The target is an ABM domain-containing protein from Pseudomonadota: MSKINQTVNGGSVFRVDKFVVPAGAREEILAKVRTTHELLRLQHGFVQDFLLEQFSGPGEFNLVTIVEWESQAAVDNVVPIVKAAHERIAFNPQETIARLGVRADIANYQRVPGL

The starting design is a 94-residue minibinder: NNSSSGAESAARAADLSFIIFQIYHFAENDPELAEDAREVLDLLADLRMSARTLRRIADRLEEEGLFEPIAEAFRAGDMPRVFELLRPFLERLQ

A model of the two together, with the target as the first chain:
Amino acid sequence: MSKINQTVNGGSVFRVDKFVVPAGAREEILAKVRTTHELLRLQHGFVQDFLLEQFSGPGEFNLVTIVEWESQAAVDNVVPIVKAAHERIAFNPQETIARLGVRADIANYQRVPGL
Amino acid sequence: NNSSSGAESAARAADLSFIIFQIYHFAENDPELAEDAREVLDLLADLRMSARTLRRIADRLEEEGLFEPIAEAFRAGDMPRVFELLRPFLERLQ
């Protein structure tokens, strides 16, 4: 599916990861998320994060993580940092997601102007 | 001028963030190191870690001559040595 918006409006950028996590994978996925988010919280431009687990409703995603960054530059700078950190511990997120049967929907969001 | 430049300070902070990340990893995944790792993480939690605090800590480690010994131990995979050097320093900051 092609990208919809190629222009950043200059405010916060929200990285939103939505997951369908099988019951048997919950503890392993949460451990990896927690450890990665501890690293993110130390990075320049980090504003806040939300680690959210579905408790009701018919939506398909049962785990959603949101990280607010103060700018696109902050997001761009942090990507290689996280990649290097994961490589250091021999953690490959794509292989782990595939092994555990997790589906992921990941994108960056920005505030809708005026709202 | 023997003080660090902004670029050197930022580089030390980045290196320290990798070391801290590795400590989190061992706390979760290494039964032999987990207790020591958690003790260090508790000391870090008391310091209200953020990007600013991380940079301050890295700069202070450099001022005390501790940064490079810690970085060398980390590169060698000698995590017990990392903990041995880092714990007393963090205790003094409390």

The site spans two helical stretches of the target. One carries Arg34, Thr35, Glu38, Leu39 and Leu42 and leads into a loop at Gln43 and His44. The other carries Ile81, Ala84, Ala85, Arg88 and Ile89. All structures and outcomes here are computed, and none is confirmed by experiment. Each round makes one or more swaps in the parent sequence, meaning the best binder so far.

Round 1 tries p.Ala51Asp in helix 3 of the binder, where the alanine rests against target Gln43. Put simply, the swap is predicted to make the binder stick far less tightly, and it is dropped. No reliable bound arrangement emerges. A larger, charged side chain may be hard to accommodate beside the target loop.

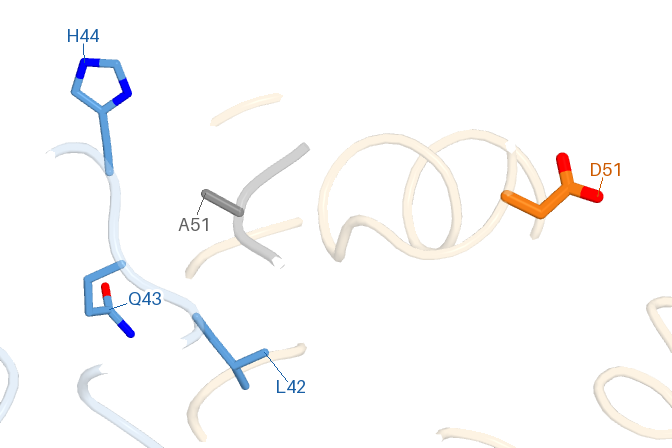
The p.Ala51Asp variant is laid onto the parent's pose, with the old side chain gray, the new one orange, and target Leu42, Gln43 and His44 blue. Throughout, dashed lines are the polar contacts of just the one model drawn; only those that persist from model to model count as bonds in the text.

Round 2 combines p.Ala51Ser/p.Phe74Val. Binder Ala51 touches target Gln43, while Phe74, in helix 4, lies against target Arg88 and makes a backbone hydrogen bond to it. The pair leaves an about equally good binder in the prediction, so the parent sequence stays. Ser51 keeps its contact, but Val74 has no lasting one. Position 51 seems to accept a small, neutral substitute, and the Phe74 contacts may be dispensable.

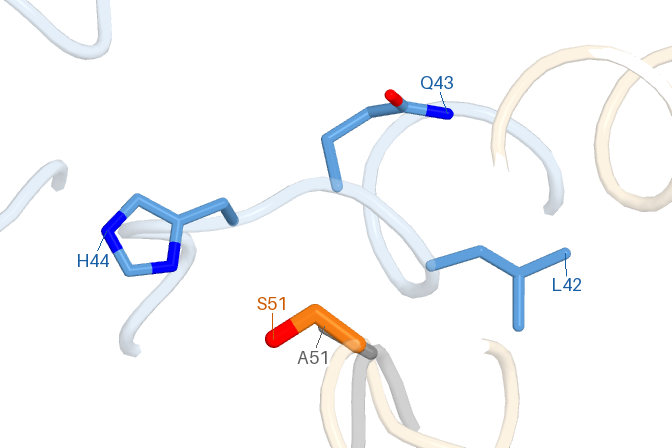
The p.Ala51Ser swap is shown with target Leu42, Gln43 and His44.

Round 3 makes p.Ser17Gln in helix 1, where the serine grazes target Leu39, Leu42 and Gln43. If this swap is introduced, binding is expected to weaken greatly, and serine is retained. The variant cannot be placed confidently on the target, perhaps because there is too little room for glutamine.

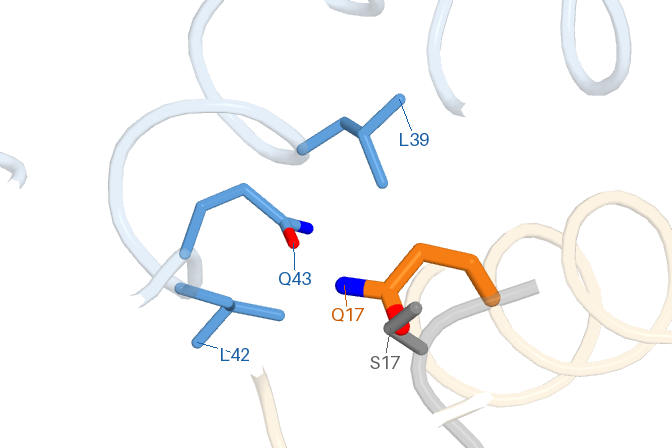
The p.Ser17Gln swap is shown with target Leu39, Leu42 and Gln43.

Round 4 replaces the same lightly touching serine with a nonpolar residue, p.Ser17Met. With methionine, the binder's predicted grip is far worse, and the swap is discarded. Again no dependable pose appears. Since polar and nonpolar replacements both fail, length is the likelier problem.

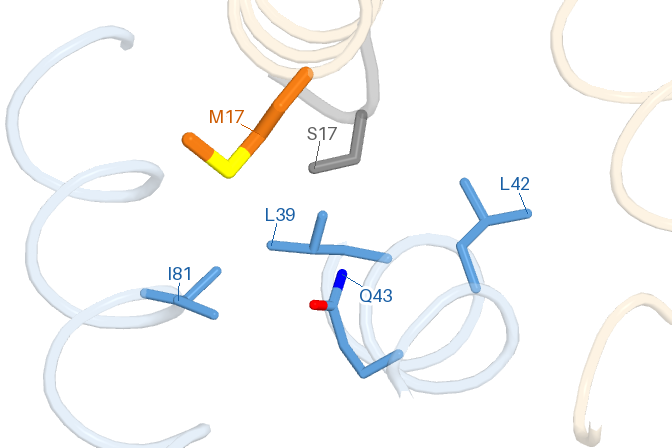
The p.Ser17Met swap is shown with target Leu39, Leu42, Gln43 and Ile81.

Round 5 tests p.Glu28Gln in helix 1, where the glutamate just reaches target Ala31, Arg34 and Thr35. In short, the modelled binder sticks far less tightly, so glutamate stays. Gln28 gains a hydrogen bond to target Thr35 but lacks the negative charge, whose attraction to target Arg34 probably matters more.

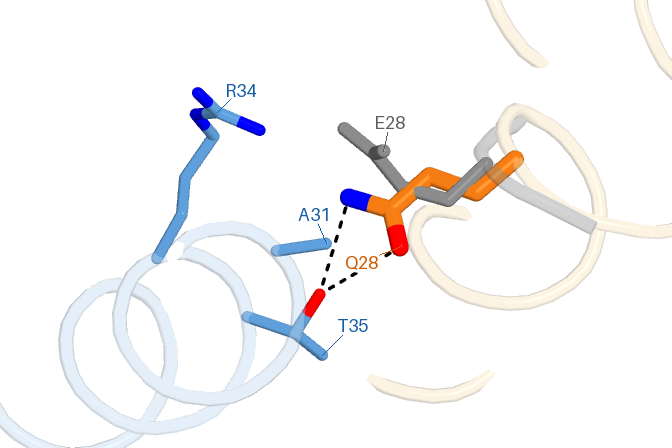
The p.Glu28Gln swap is shown with target Ala31, Arg34 and Thr35.

Round 6 introduces p.His25Phe at a helix 1 position that leans on target Ile89. The swap leaves a weaker predicted binder and is not kept. Phe25 still meets that isoleucine, and binder Gln22 gains a hydrogen bond to target Arg88, so the contacts do not explain the loss.

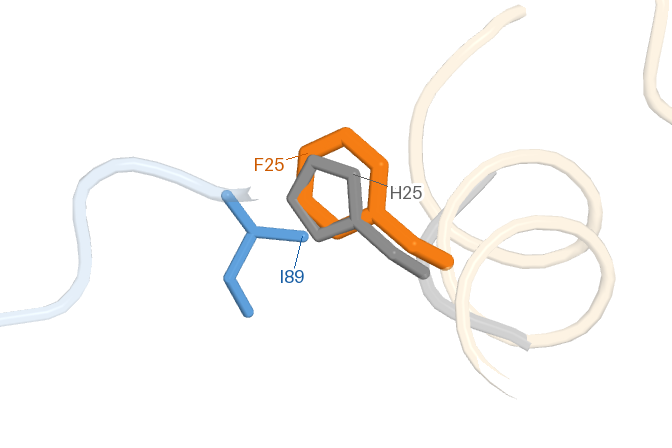
The p.His25Phe swap is shown with target Ile89.

Round 7 tries p.Phe21Leu in helix 1, where the ring bridges both target helices through Thr35, Leu39, Ala85 and Ile89. If leucine takes its place, computed binding weakens sharply, and the parent sequence stands. No convincing complex is found. Leucine is also hydrophobic, but probably lacks the reach and broad face to fill this space.

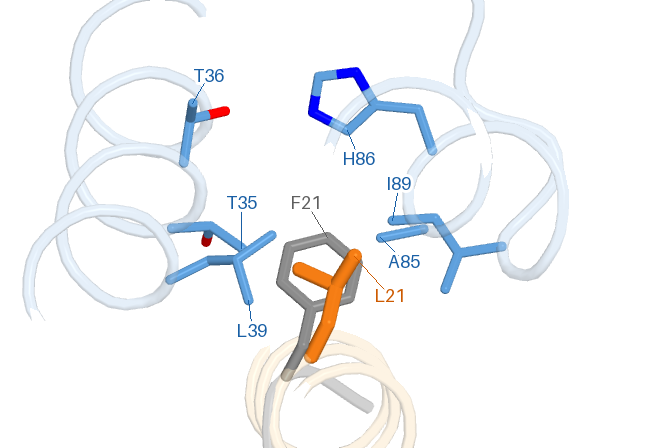
The p.Phe21Leu swap is shown with target Thr35, Leu39, Ala85, Ile89 and their neighbours.

Round 8 makes p.Phe18Ala, removing a helix 1 ring that contacts target Ile81, Ala84 and Ala85. With this swap, the binder is predicted to grip better, and the variant becomes the parent sequence. Ala18 has no persistent contact, but binder Gln22 now meets target Arg88, and binder Leu54 meets target Leu42. The bulky ring may have kept the rest of the binder from settling into place.

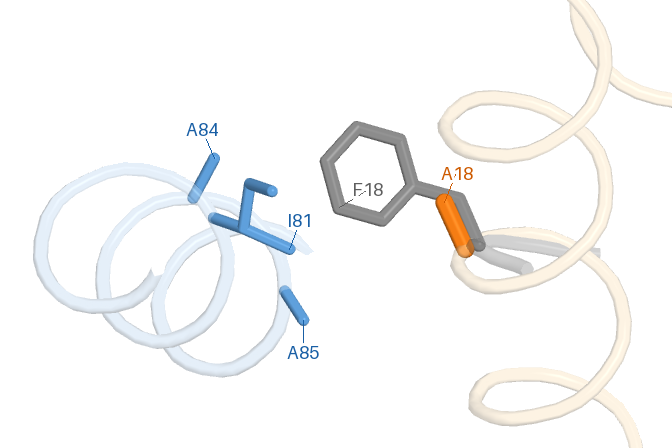
The p.Phe18Ala swap is shown with target Ile81, Ala84 and Ala85.

Round 9 pairs p.Ser50Ala/p.Leu54Ala. Ser50, in a binder loop, brushes target Arg41 and Leu42, and Leu54, in helix 3, presses on that same leucine. Put simply, the pair makes predicted binding far looser and is rejected. The pose becomes uncertain. Loss of the hydrophobic contact between the leucines is a plausible cause, though neither swap is tested alone.

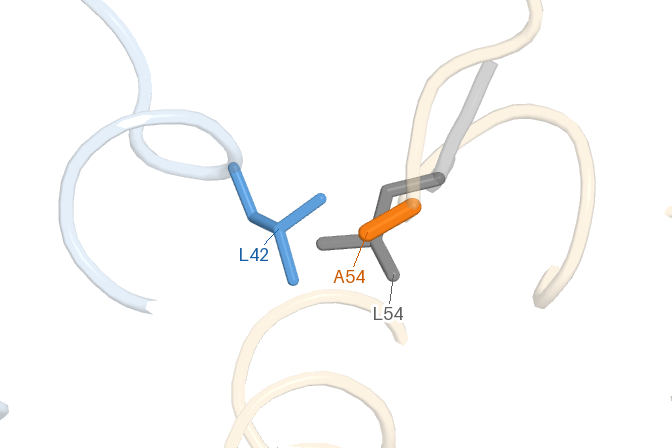
The p.Leu54Ala swap is shown near target Leu42, with the variant laid onto the parent's pose.

Round 10 repeats p.Phe21Leu, now alongside binder Ala18, where the ring touches target Thr35, Leu39, Ala85, His86 and Ile89. The swap leaves a far weaker binder in the prediction, and phenylalanine stays. Leu21 reaches only target Leu39 and Ile89, and the binder shifts. Its Asp15 gains a salt bridge to target Arg88, but its Ser17 and Ile20 leave target Leu42. The ring thus appears to hold the whole helix in position.

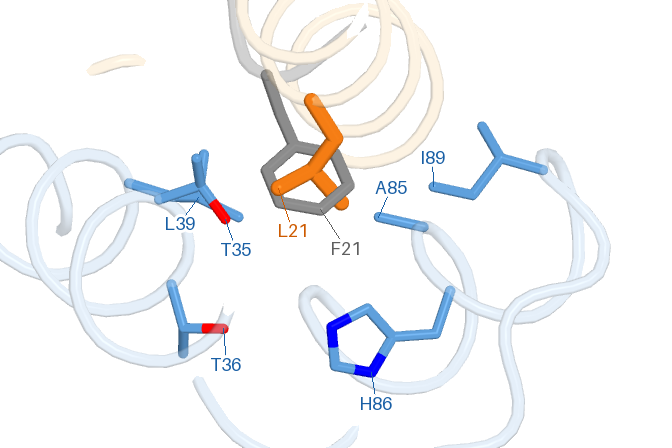
The p.Phe21Leu swap is shown with target Thr35, Thr36, Leu39, Ala85, His86 and Ile89.

Round 11 tests p.Tyr24Leu in helix 1. The tyrosine lies against target Thr35 and Glu38 and hydrogen bonds to the latter. If leucine is introduced, binding is expected to fall steeply, so the swap is set aside. No trustworthy pose results, possibly because a purely nonpolar side chain offers the glutamate no partner.

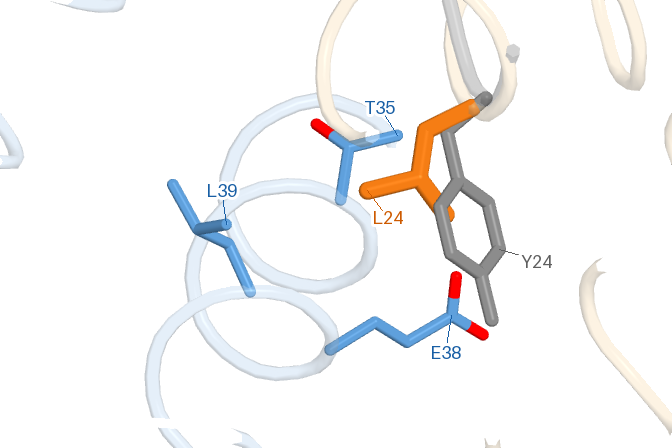
The p.Tyr24Leu swap is shown with target Thr35, Glu38 and Leu39.

Round 12 makes p.Phe26Ile at a helix 1 position with no consistent target contact. With isoleucine, the modelled grip improves, and the swap joins the parent sequence. Ile26 does not engage the target either, so the contacts offer no explanation. An effect on the binder's own packing is one possibility.

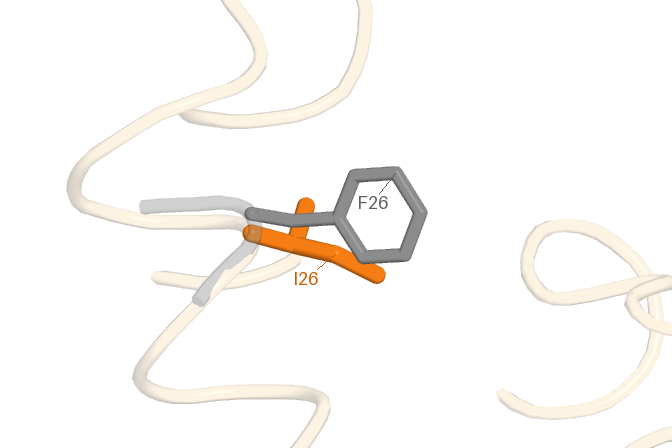
The p.Phe26Ile swap is shown with no target residue near enough to draw.

Round 13 combines p.Ala18Val/p.Tyr24Arg. Binder Ala18 skims target Leu39, while binder Tyr24 touches target Thr35 and hydrogen bonds to target Glu38. In short, the pair is predicted to make the binder stick more tightly, and both swaps carry forward. Val18 reaches target Ala85, and Arg24 forms a salt bridge with target Glu38. Binder Ala14 picks up target Ile81, although binder Ser17 and Met49 stop packing against target Leu42. Modest hydrophobic filling and charge pairing could each help, but this round cannot separate them.

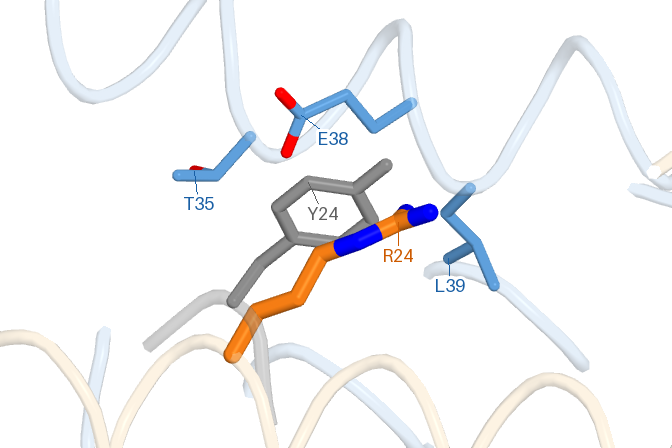
The p.Tyr24Arg swap is shown with target Thr35, Glu38 and Leu39.

Round 14 returns to p.Ser17Met, with the serine now hydrogen bonded to target Gln43. The swap leaves a much weaker predicted binder and is dropped. The variant finds no well-defined position on the target. Methionine cannot replace the hydroxyl's bond, and crowding remains a likely cause.

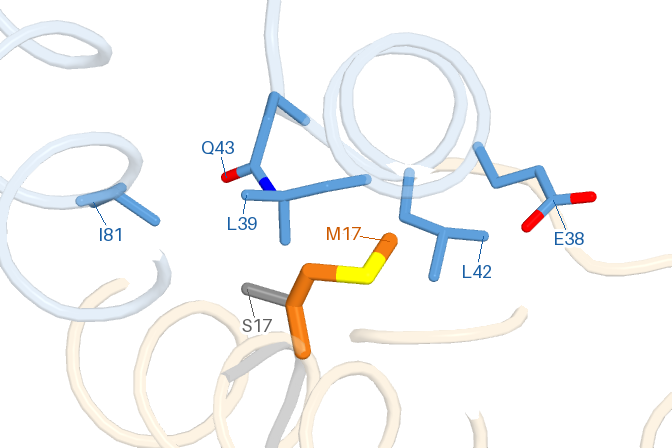
The p.Ser17Met variant is laid onto the parent's pose, with target Glu38, Leu39, Leu42, Gln43 and Ile81.

Round 15 tries p.Ser50Phe at the loop serine that lightly touches target Arg41 and Leu42. If the ring is introduced, computed binding weakens greatly, and the parent sequence is unchanged. Phe50 finds no stable partner, though binder Ser17 regains target Leu42. These contacts do not account for the drop, but the loop may need serine to keep its shape.

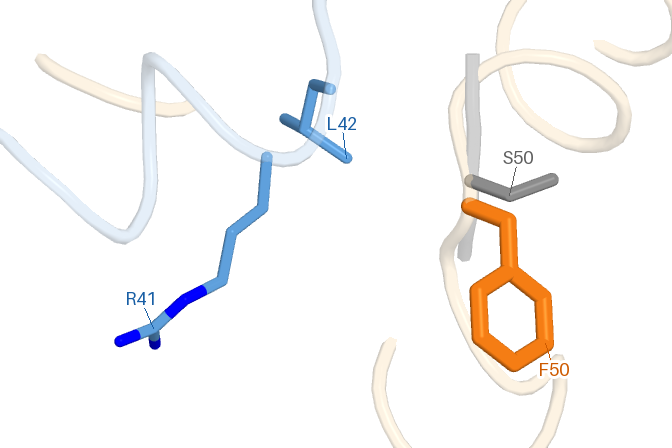
The p.Ser50Phe swap is shown with target Arg41 and Leu42.

Round 16 makes p.Val18Ile/p.Arg24Tyr, replacing the valine on target Ala85 and the arginine paired with target Glu38. With both swaps, the predicted grip is about the same, and neither is adopted. Ile18 touches target Ile81 as well as Ala85, Tyr24 recovers its earlier packing and hydrogen bond, and binder Ser17 and Met49 return to target Leu42. This variant differs from the round 12 design only at position 18, yet matches that design's successor. That indirectly suggests a medium, branched side chain serves better there than alanine.

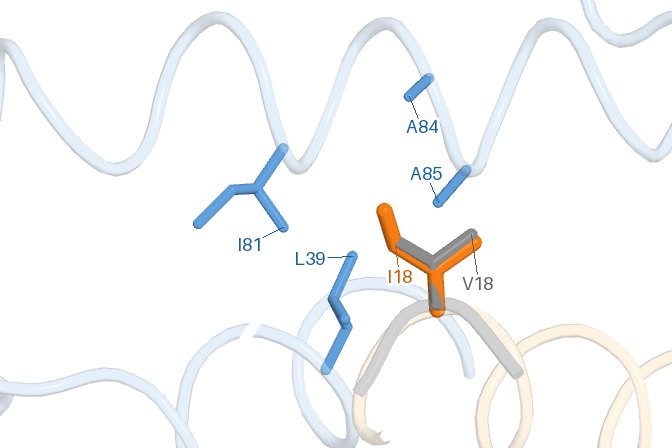
The p.Val18Ile swap is shown with target Leu39, Ile81, Ala84 and Ala85.

Round 17 tests p.Val18Ile/p.Leu54Phe, where the valine meets target Ala85 and the leucine meets target Leu42. Put simply, the pair makes the modelled binder stick less tightly and is not kept. Ile18 again adds target Ile81. Binder Phe54 and Met49 contact target Leu42, but binder Ile20 loses it, and binder Ala51 loses target Gln43. The larger ring may push these neighbours away, though its effect is not isolated.

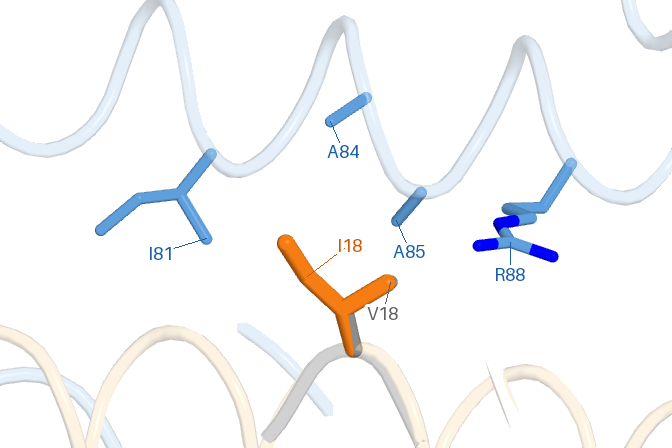
The p.Val18Ile swap is shown with target Ile81, Ala84, Ala85 and Arg88.

The best design overall comes from round 13. It differs from the start by p.Phe18Val/p.Tyr24Arg/p.Phe26Ile and is predicted to bind far better, with a confidently modelled interface.

Its sequence is: NNSSSGAESAARAADLSVIIFQIRHIAENDPELAEDAREVLDLLADLRMSARTLRRIADRLEEEGLFEPIAEAFRAGDMPRVFELLRPFLERLQ

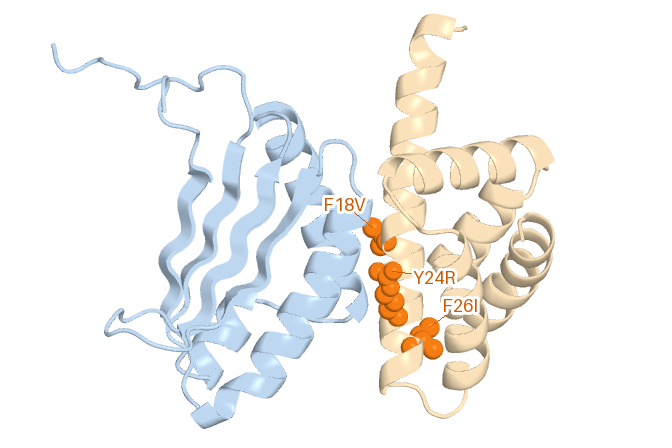
The whole final complex shows the target in pale blue and the binder in pale orange, with side chains that differ from the start as orange spheres.

The predictions favor a binder whose first helix lays a hydrophobic centre across both target helices. Binder Phe21 anchors it among target Thr35, Leu39, Ala85 and Ile89, while binder Ile20 and Leu54 cover target Leu42. Position 18 appears best suited to valine or isoleucine against target Ala85. Histidine is preferred to phenylalanine at position 25, as is isoleucine at position 26, away from the interface.

Around this centre, the predictions favor matched polar partners. In the best design, binder Glu28 forms a salt bridge with target Arg34, and binder Ser17 hydrogen bonds to target Gln43. Position 24 calls for a side chain able to bond with target Glu38, such as arginine or tyrosine, and position 51 for a small, neutral one. The binder changes to avoid are a long side chain at 17, leucine at 21 or 24, loss of the charge at 28, aspartate at 51, and phenylalanine at 18 or 50. Paired swaps also caution against shrinking or enlarging Leu54.